Minibinder design against a nitroreductase family protein

Target sequence: MNVKEAIKQRRAFRSLDSKPLSKEEINQLETAVQLAPSCFNNQPWRYVFVTDEEKRKEMKNVLSKGNEWAYHASTYVAVCARKDDDCVIYDREYYLFDTGLATGFLLLQATELGFVAHPIAGYSPKKTRKVLGIPEDMQVIALVIIGKHKEPIRSDISEKQKKAESKRPERKSIEDIVNYDMYE

Starting binder: NREEKMVDRYIDSLMRYLKNGLEFSPEYKEDDYELLLDWLEDYMRFYGLDMSKLDYYKEKLKEAMQ

This is the structural model for those sequences.
């Protein structure tokens, strides 16, 4: 699978099978985030891969209601960084941008491996830090839910979630998001 | 009062998140108070706001959710 194919195939599915990632598959995900660019090569991102069965059970307690579908994850990835570990240029705080780049590499590498990698916002960062031993001064910017896409769609997700599984979300037109020579 | 305006704006953003979540998964709406309280605490901590006012702002969030 080339880069273009991975970008086209990447989906944030919720119907997941909890098949474990192999050690080789985890190593490839780790390499993908390692190779992302950053301001002055600061590499501010820190990841916690949650693969242990007991820790995965504890992660259920950090997820918001409505994210019960994520209980079927084979792996959770906590995406962490500190603002001051990267460039701060007036109001441009690069730790979020650079961590987003690295996480984007994670998503595409997971797609090439035949896994779903689904970033979510619906969790308690406070509880996540406690469960995973993440320092109190480190932000948990996202959780990435990783698992195999399960077909047919699981019966234990909501009807709206089932509907969302069958249709790729609408994309804004290129003309709405891309400008040439001047912002219009 | 600058700090209070920051927190009020953040509470407004939490209400937009809750609204969007309810439209997507309405069956799970009623017990999000603990989650939003955790997010408010994190916001105040990471923006260096006066943590002695946390209980005051938690009450403002609670009122906004009603």
């Amino acid at each position: 699978m080339n880069v273009k194919e991975a970008i086209k195939q990447r989906r944030a599915f919720r119907s997941l099978d909890s098949k474990p990632l192999s050690k080789e598959e985890i190593n490839q995900l780790e390499t993908a985030v390692q190779l992302a660019p950053s301001c002055f090569n600061n590499q501010p991102w820190r990841y916690v891969f949650v693969t242990d069965e007991e820790k995965r059970k504890e992660m259920k307690n950090v997820l918001s209601k409505g994210n019960e579908w994520a209980y079927h994850a084979s792996t959770y990835v906590a995406v962490c960084a500190r603002k001051d570990d990267d460039c701060v240029i007036y109001d441009r705080e690069y730790y979020l941008f650079d961590t987003g780049l690295a996480t984007g590499f994670l998503l595409l590498q997971a797609t090439e491996l035949g896994f779903v990698a689904h970033p979510i916002a619906g969790y308690s960062p406070k509880k996540t830090r406690k469960v995973l031993g993440i320092p109190e001064d480190m932000q948990v910017i996202a959780l990435v839910i990783i698992g195999k896409h399960k077909e047919p769609i699981r019966s234990d997700i909501s009807e709206k979630q089932k509907k969302a599984e069958s249709k790729r979300p609408e994309r804004k037109s290129i003309e709405d998001i891309v400008n040439y020579d001047m912002y219009e | 009062n600058r700090e209070e305006k920051m927190v009020d704006r953040y509470i407004d953003s939490l209400m937009r998140y809750l609204k969007n979540g309810l439209e997507f998964s309405p069956e799970y709406k009623e017990d999000d108070y603990e989650l939003l309280l955790d997010w408010l605490e994190d916001y105040m901590r990471f923006y260096g706001l006066d943590m002695s006012k946390l209980d005051y702002y938690k009450e403002k969030l609670k009122e906004a959710m009603q």

All structures and effects here were predicted, and no binding measurements were involved.

Trial 1 changed binder F to Y at position 46, in helix 2, where the ring lay against target R129, D137, M138 and Q139. The variant underperformed the starting design in silico and was dropped. It could not be placed reliably on the target, leaving the added hydroxyl's effect unexplained.

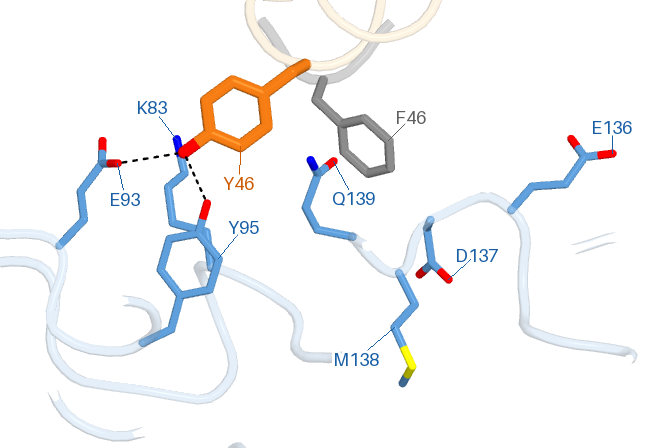
F to Y at position 46 near target D137, M138 and Q139, with the old side chain gray, the new one orange and target residues blue. Here and below, any dashes link polar atoms that lie close in one sampled model; the text follows the consensus of the predictions, so the two can differ.

Trial 2 combined E to D at loop position 23 with E to Q at 27 and R to A at 45, both in helix 2. E23 had a backbone hydrogen bond to target K160, while E27 and R45 grazed target S158 and E136. Computed binding went down, and the set was discarded. The binder shifted, D23 only brushed K160, and binder F46 left target R129 and D137. No single mutation could be blamed.

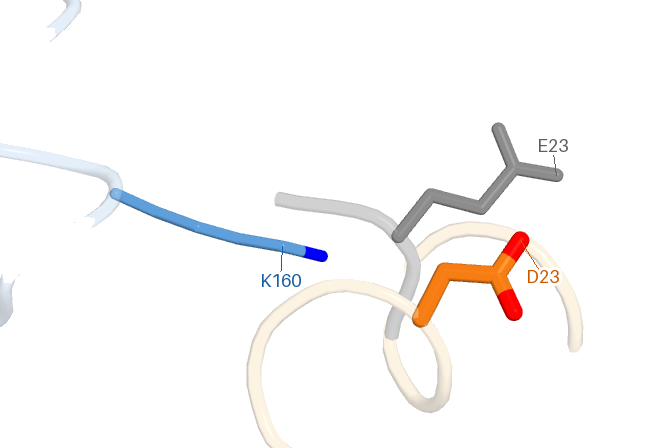
E to D at position 23, with target K160.

Trial 3 made Y to H at position 17, in helix 1, and L to M at 35, in helix 2. Y17 had skimmed target G122, and L35 had rested on target Y123 and S124. Computed binding was essentially unchanged, so the starting design stayed. H17 made no lasting contact, while M35 kept leucine's partners and added target S64, suggesting room for another nonpolar shape.

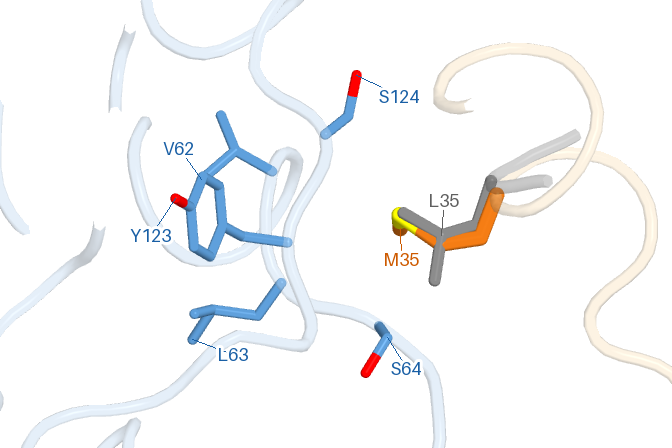
L to M at position 35, with target S64, Y123 and S124.

Trial 4 introduced S to L at position 25, Y to R at 28 and D to W at 42. Loop residue S25 had hydrogen-bonded to target Q161. In helix 2, Y28 had covered target K65 and G66, and D42 had touched P125 and formed a salt bridge with R129. The set was expected to hurt greatly and was rejected. No dependable complex emerged; lost polar bonds and an arginine beside K65 were plausible causes.

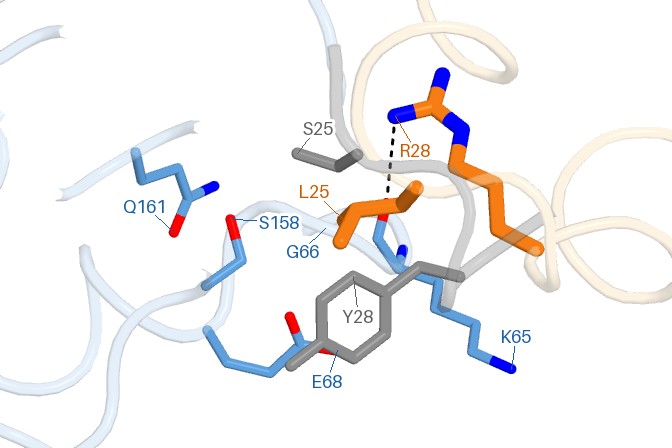
Y to R at position 28 and S to L at 25, with target K65, G66 and Q161.

Trial 5 changed E to D at position 41, D to N at 42 and F to L at 46. The two acids had paired with target K126 and R129, and the ring had met R129 and D137 through Q139. This design underperformed in silico and was set aside. Its placement was uncertain, though removing a charge and a broad ring near R129 may have contributed.

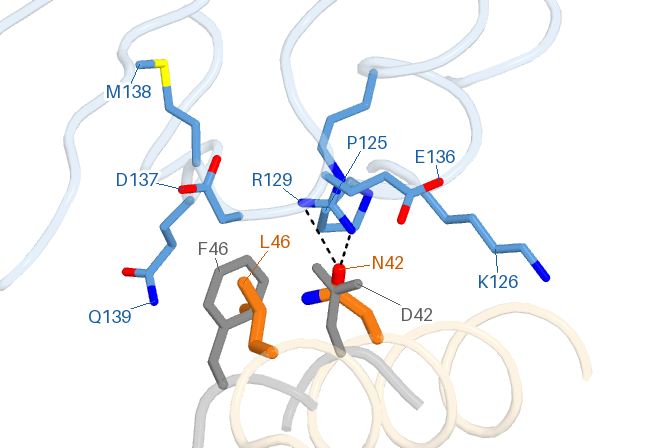
F to L at position 46 and D to N at 42, with target R129 and D137 through Q139.

Trial 6 made D to S at position 32, E to R at 41 and F to K at 46, all in helix 2. D32 had grazed target K65, E41 had paired with K126, and F46 had lain beside R129. Computed binding fell sharply, and the starting design remained. No trustworthy arrangement was found, possibly because the new positive charges repelled K126 and R129.

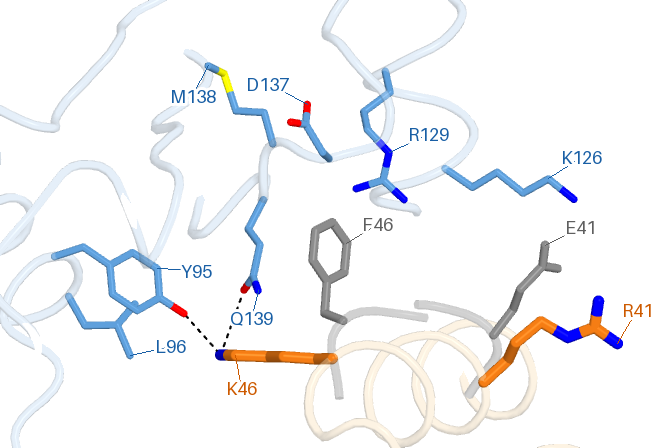
F to K at position 46 and E to R at 41, with target K126, R129 and M138.

Trial 7 combined G to S at loop position 21, D to W at 32 and L to I at 35. G21 had no regular partner, D32 had grazed target K65, and L35 had rested on Y123 and S124. The set was expected to enhance affinity and became the best design so far. W32 and I35 both reached target S64, and binder Y17 met target A121, although binder D31 lost its salt bridge to K65. Fuller nonpolar coverage around S64 may have helped, but no mutation was tested alone.

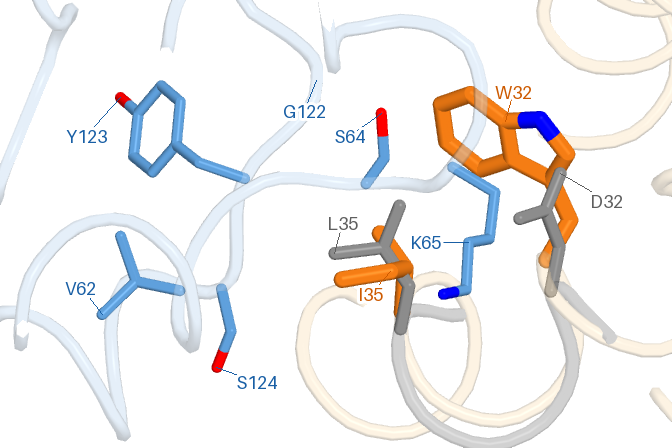
L to I at position 35 and D to W at 32, with target S64, K65, Y123 and S124.

Trial 8 changed L to E at position 37, a helix 2 site with no persistent target contact. Computed binding went up, and the mutation was carried forward. E37 made no lasting contact either, so contacts did not explain the gain. An acid might have suited the lysine-rich target surface from a distance.

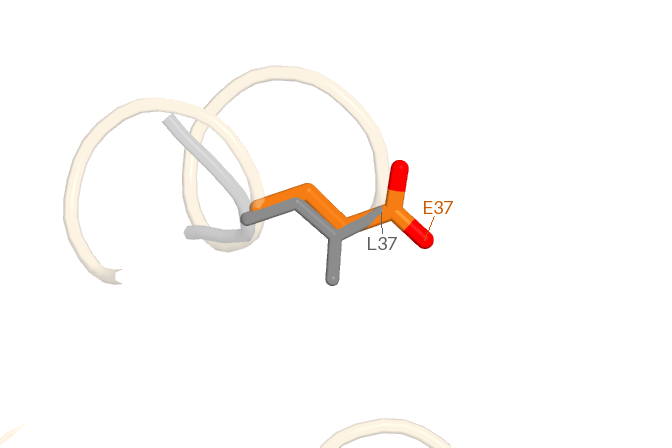
L to E at position 37, with no target residue close enough to draw.

Trial 9 made E to Y at position 34 and E to D at 41. These helix 2 glutamates had formed salt bridges with target K127 and K126, respectively. The pair was expected to reduce affinity and was not kept. Y34 disengaged, D41 retained its bridge, and binder D42 slipped off target P125. Either mutation could have been responsible.

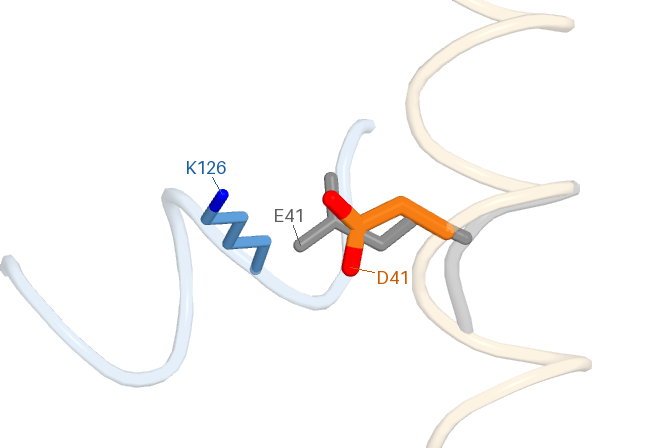
E to D at position 41, with target K126.

Trial 10 revisited F to Y at position 46, now in the design from trial 8, where the ring still met target R129 and D137 through Q139. It underperformed in silico and was dropped. Y46 hydrogen-bonded to target E93 and Y95 and touched K83, but of its former partners kept only Q139. The hydroxyl apparently drew the ring out of a more favorable seat.

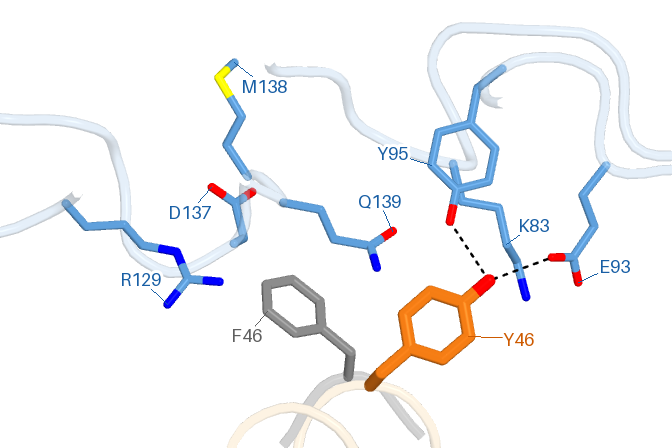
F to Y at position 46, with target K83, E93, Y95, M138 and Q139.

Trial 11 combined M to R at position 6, in helix 1, with L to P at loop position 22. Neither old residue had consistently touched the target. The pair outperformed the best design so far in silico and replaced it. R6 stayed clear of the target, while P22 settled against target R14. Binder E23 traded its backbone bond to K160 for a salt bridge with R14 and contacts with G66 and N67. Proline's rigid backbone may have positioned the loop, though R6's share was unknown.

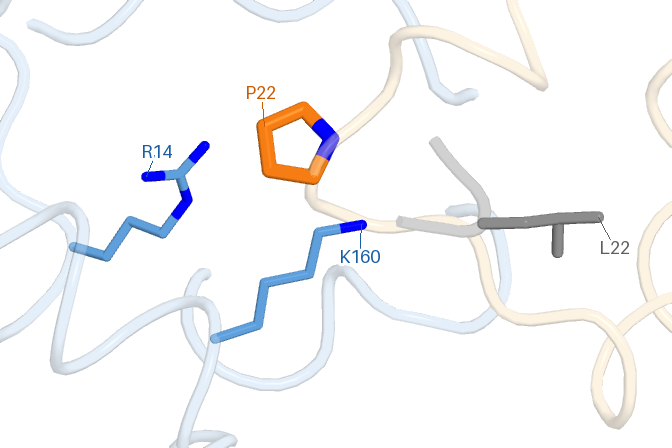
L to P at position 22, with target R14 and K160 and the old binder overlaid on the new pose.

Trial 12 changed E to Y at position 23. The glutamate had paired with target R14, touched G66 and N67 and hydrogen-bonded to Q161. Computed binding dropped steeply, so E23 stayed. Y23 still hydrogen-bonded to R14, but gave up the salt bridge, the N67 contact and the bond to Q161. A neutral ring seemed a poor substitute for a carboxylate beside this arginine.

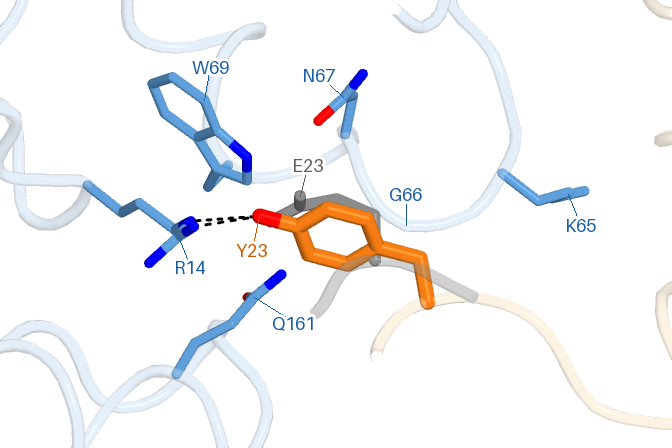
E to Y at position 23, with target R14, G66, N67 and Q161.

Trial 13 made E to T at position 23 and I to W at 35. E23 had bridged to target R14, and I35 had sat against S64, Y123 and S124. The pair was expected to reduce affinity greatly and was rejected. T23 retained only G66. W35 added target L63 and a hydrogen bond to the V62 backbone, but binder W39 left target P125. Lost charge, excess bulk or both could have been at fault.

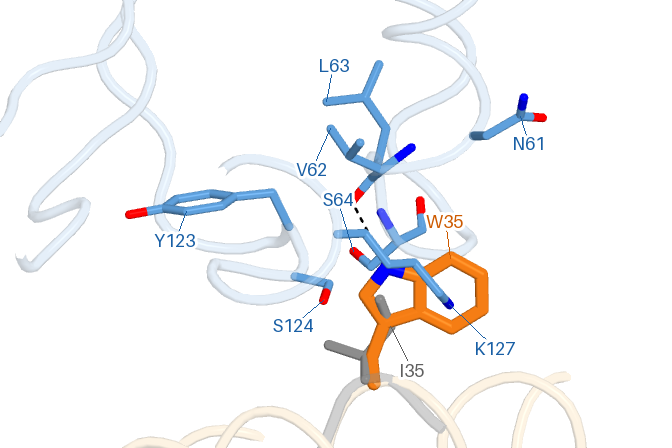
I to W at position 35, with target V62, L63, S64, Y123 and S124.

Trial 14 changed E to T at position 34, replacing the salt-bridge partner of target K127. Computed binding held about level, and E34 was retained. T34 only brushed K127, suggesting that this bridge contributed little and that its loss alone did not explain trial 9.

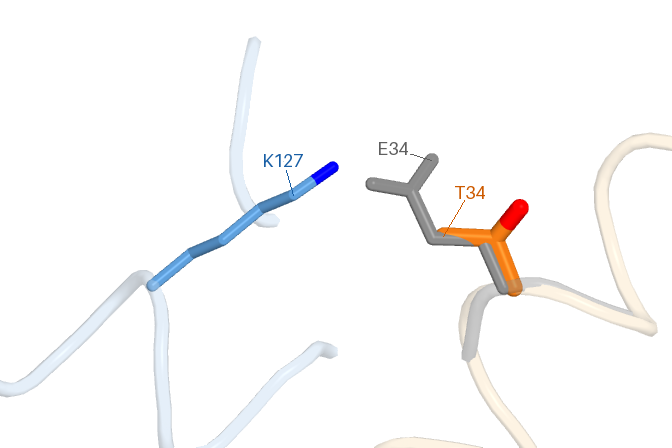
E to T at position 34, with target K127.

Trial 15 combined S to N at position 21, P to L at 22 and D to N at 42. S21 had a backbone hydrogen bond to target K160, P22 had touched R14, and D42 had paired with R129. The variant underperformed badly in silico and was discarded. N21 and L22 disengaged, and binder E23 lost R14, G66 and N67, consistent with proline organizing the loop. N42 hydrogen-bonded to R129 and Q139, but lacked the charge for a salt bridge.

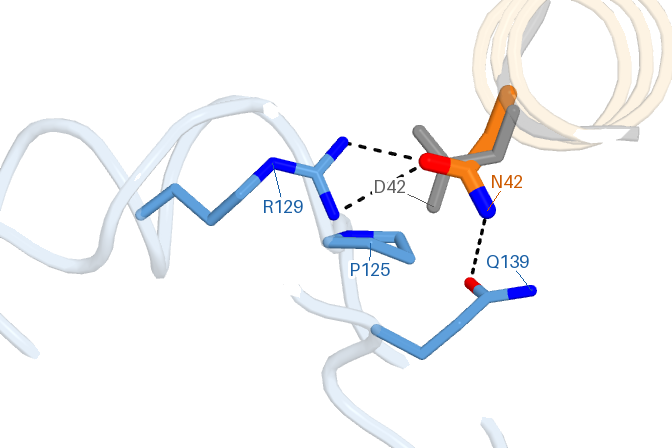
D to N at position 42, with target P125, R129 and Q139.

Trial 16 made E to H at position 23, Y to M at 28 and E to R at 34. The glutamates had paired with target R14 and K127, and Y28 had leaned on K65. Computed binding went far down, and the set was dropped. H23 kept only R14, through a hydrogen bond and close contact, M28 still met K65, and R34 disengaged. Losing the charge at 23 probably mattered, as in trial 12, though the other mutations may have added to the cost.

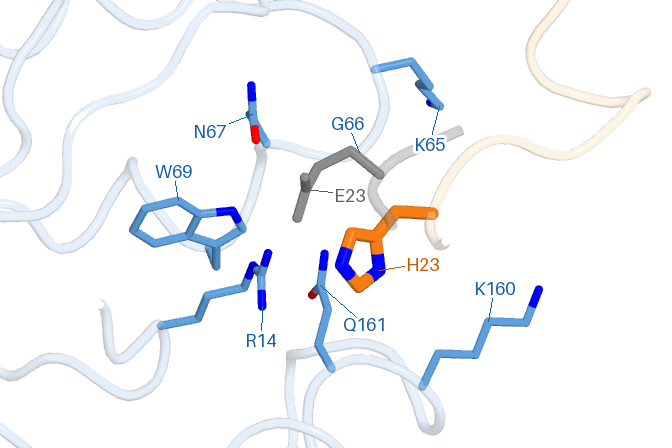
E to H at position 23, with target R14, G66, N67 and Q161.

The best design overall came from trial 11 and carried R6, S21, P22, W32, I35 and E37. It far outperformed the starting design in silico, with a confidently modelled interface.

Final binder: NREEKRVDRYIDSLMRYLKNSPEFSPEYKEDWYEILEDWLEDYMRFYGLDMSKLDYYKEKLKEAMQ

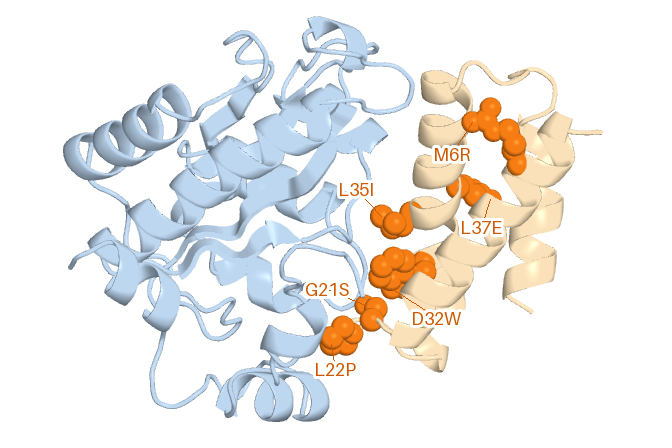
The final complex, with the target pale blue, the binder pale orange and side chains that differ from the start as orange spheres.

The predictions favored acids facing this target's basic residues. The clearest case was binder E23 against target R14, apparently supported by P22. Binder E41 and D42 paired with target K126 and R129, though neither was varied alone, whereas the bridge from E34 to target K127 appeared dispensable. Away from direct contact, glutamate was preferred to leucine at binder position 37.

The predictions also favored nonpolar side chains along helix 2: W32 and a medium-sized residue such as I35 around target S64, Y123 and S124, and F46 against target D137 through Q139. Binder Y28 rested on target K65, while D38 and W39, never varied, hydrogen-bonded to target S124 and the Y123 backbone. The mutations to avoid were tyrosine at 46 and loss of the acid at 23, with weaker evidence, from combined mutations, against tryptophan at 35, neutral residues at 42 and positive charges facing the target's lysines and arginines.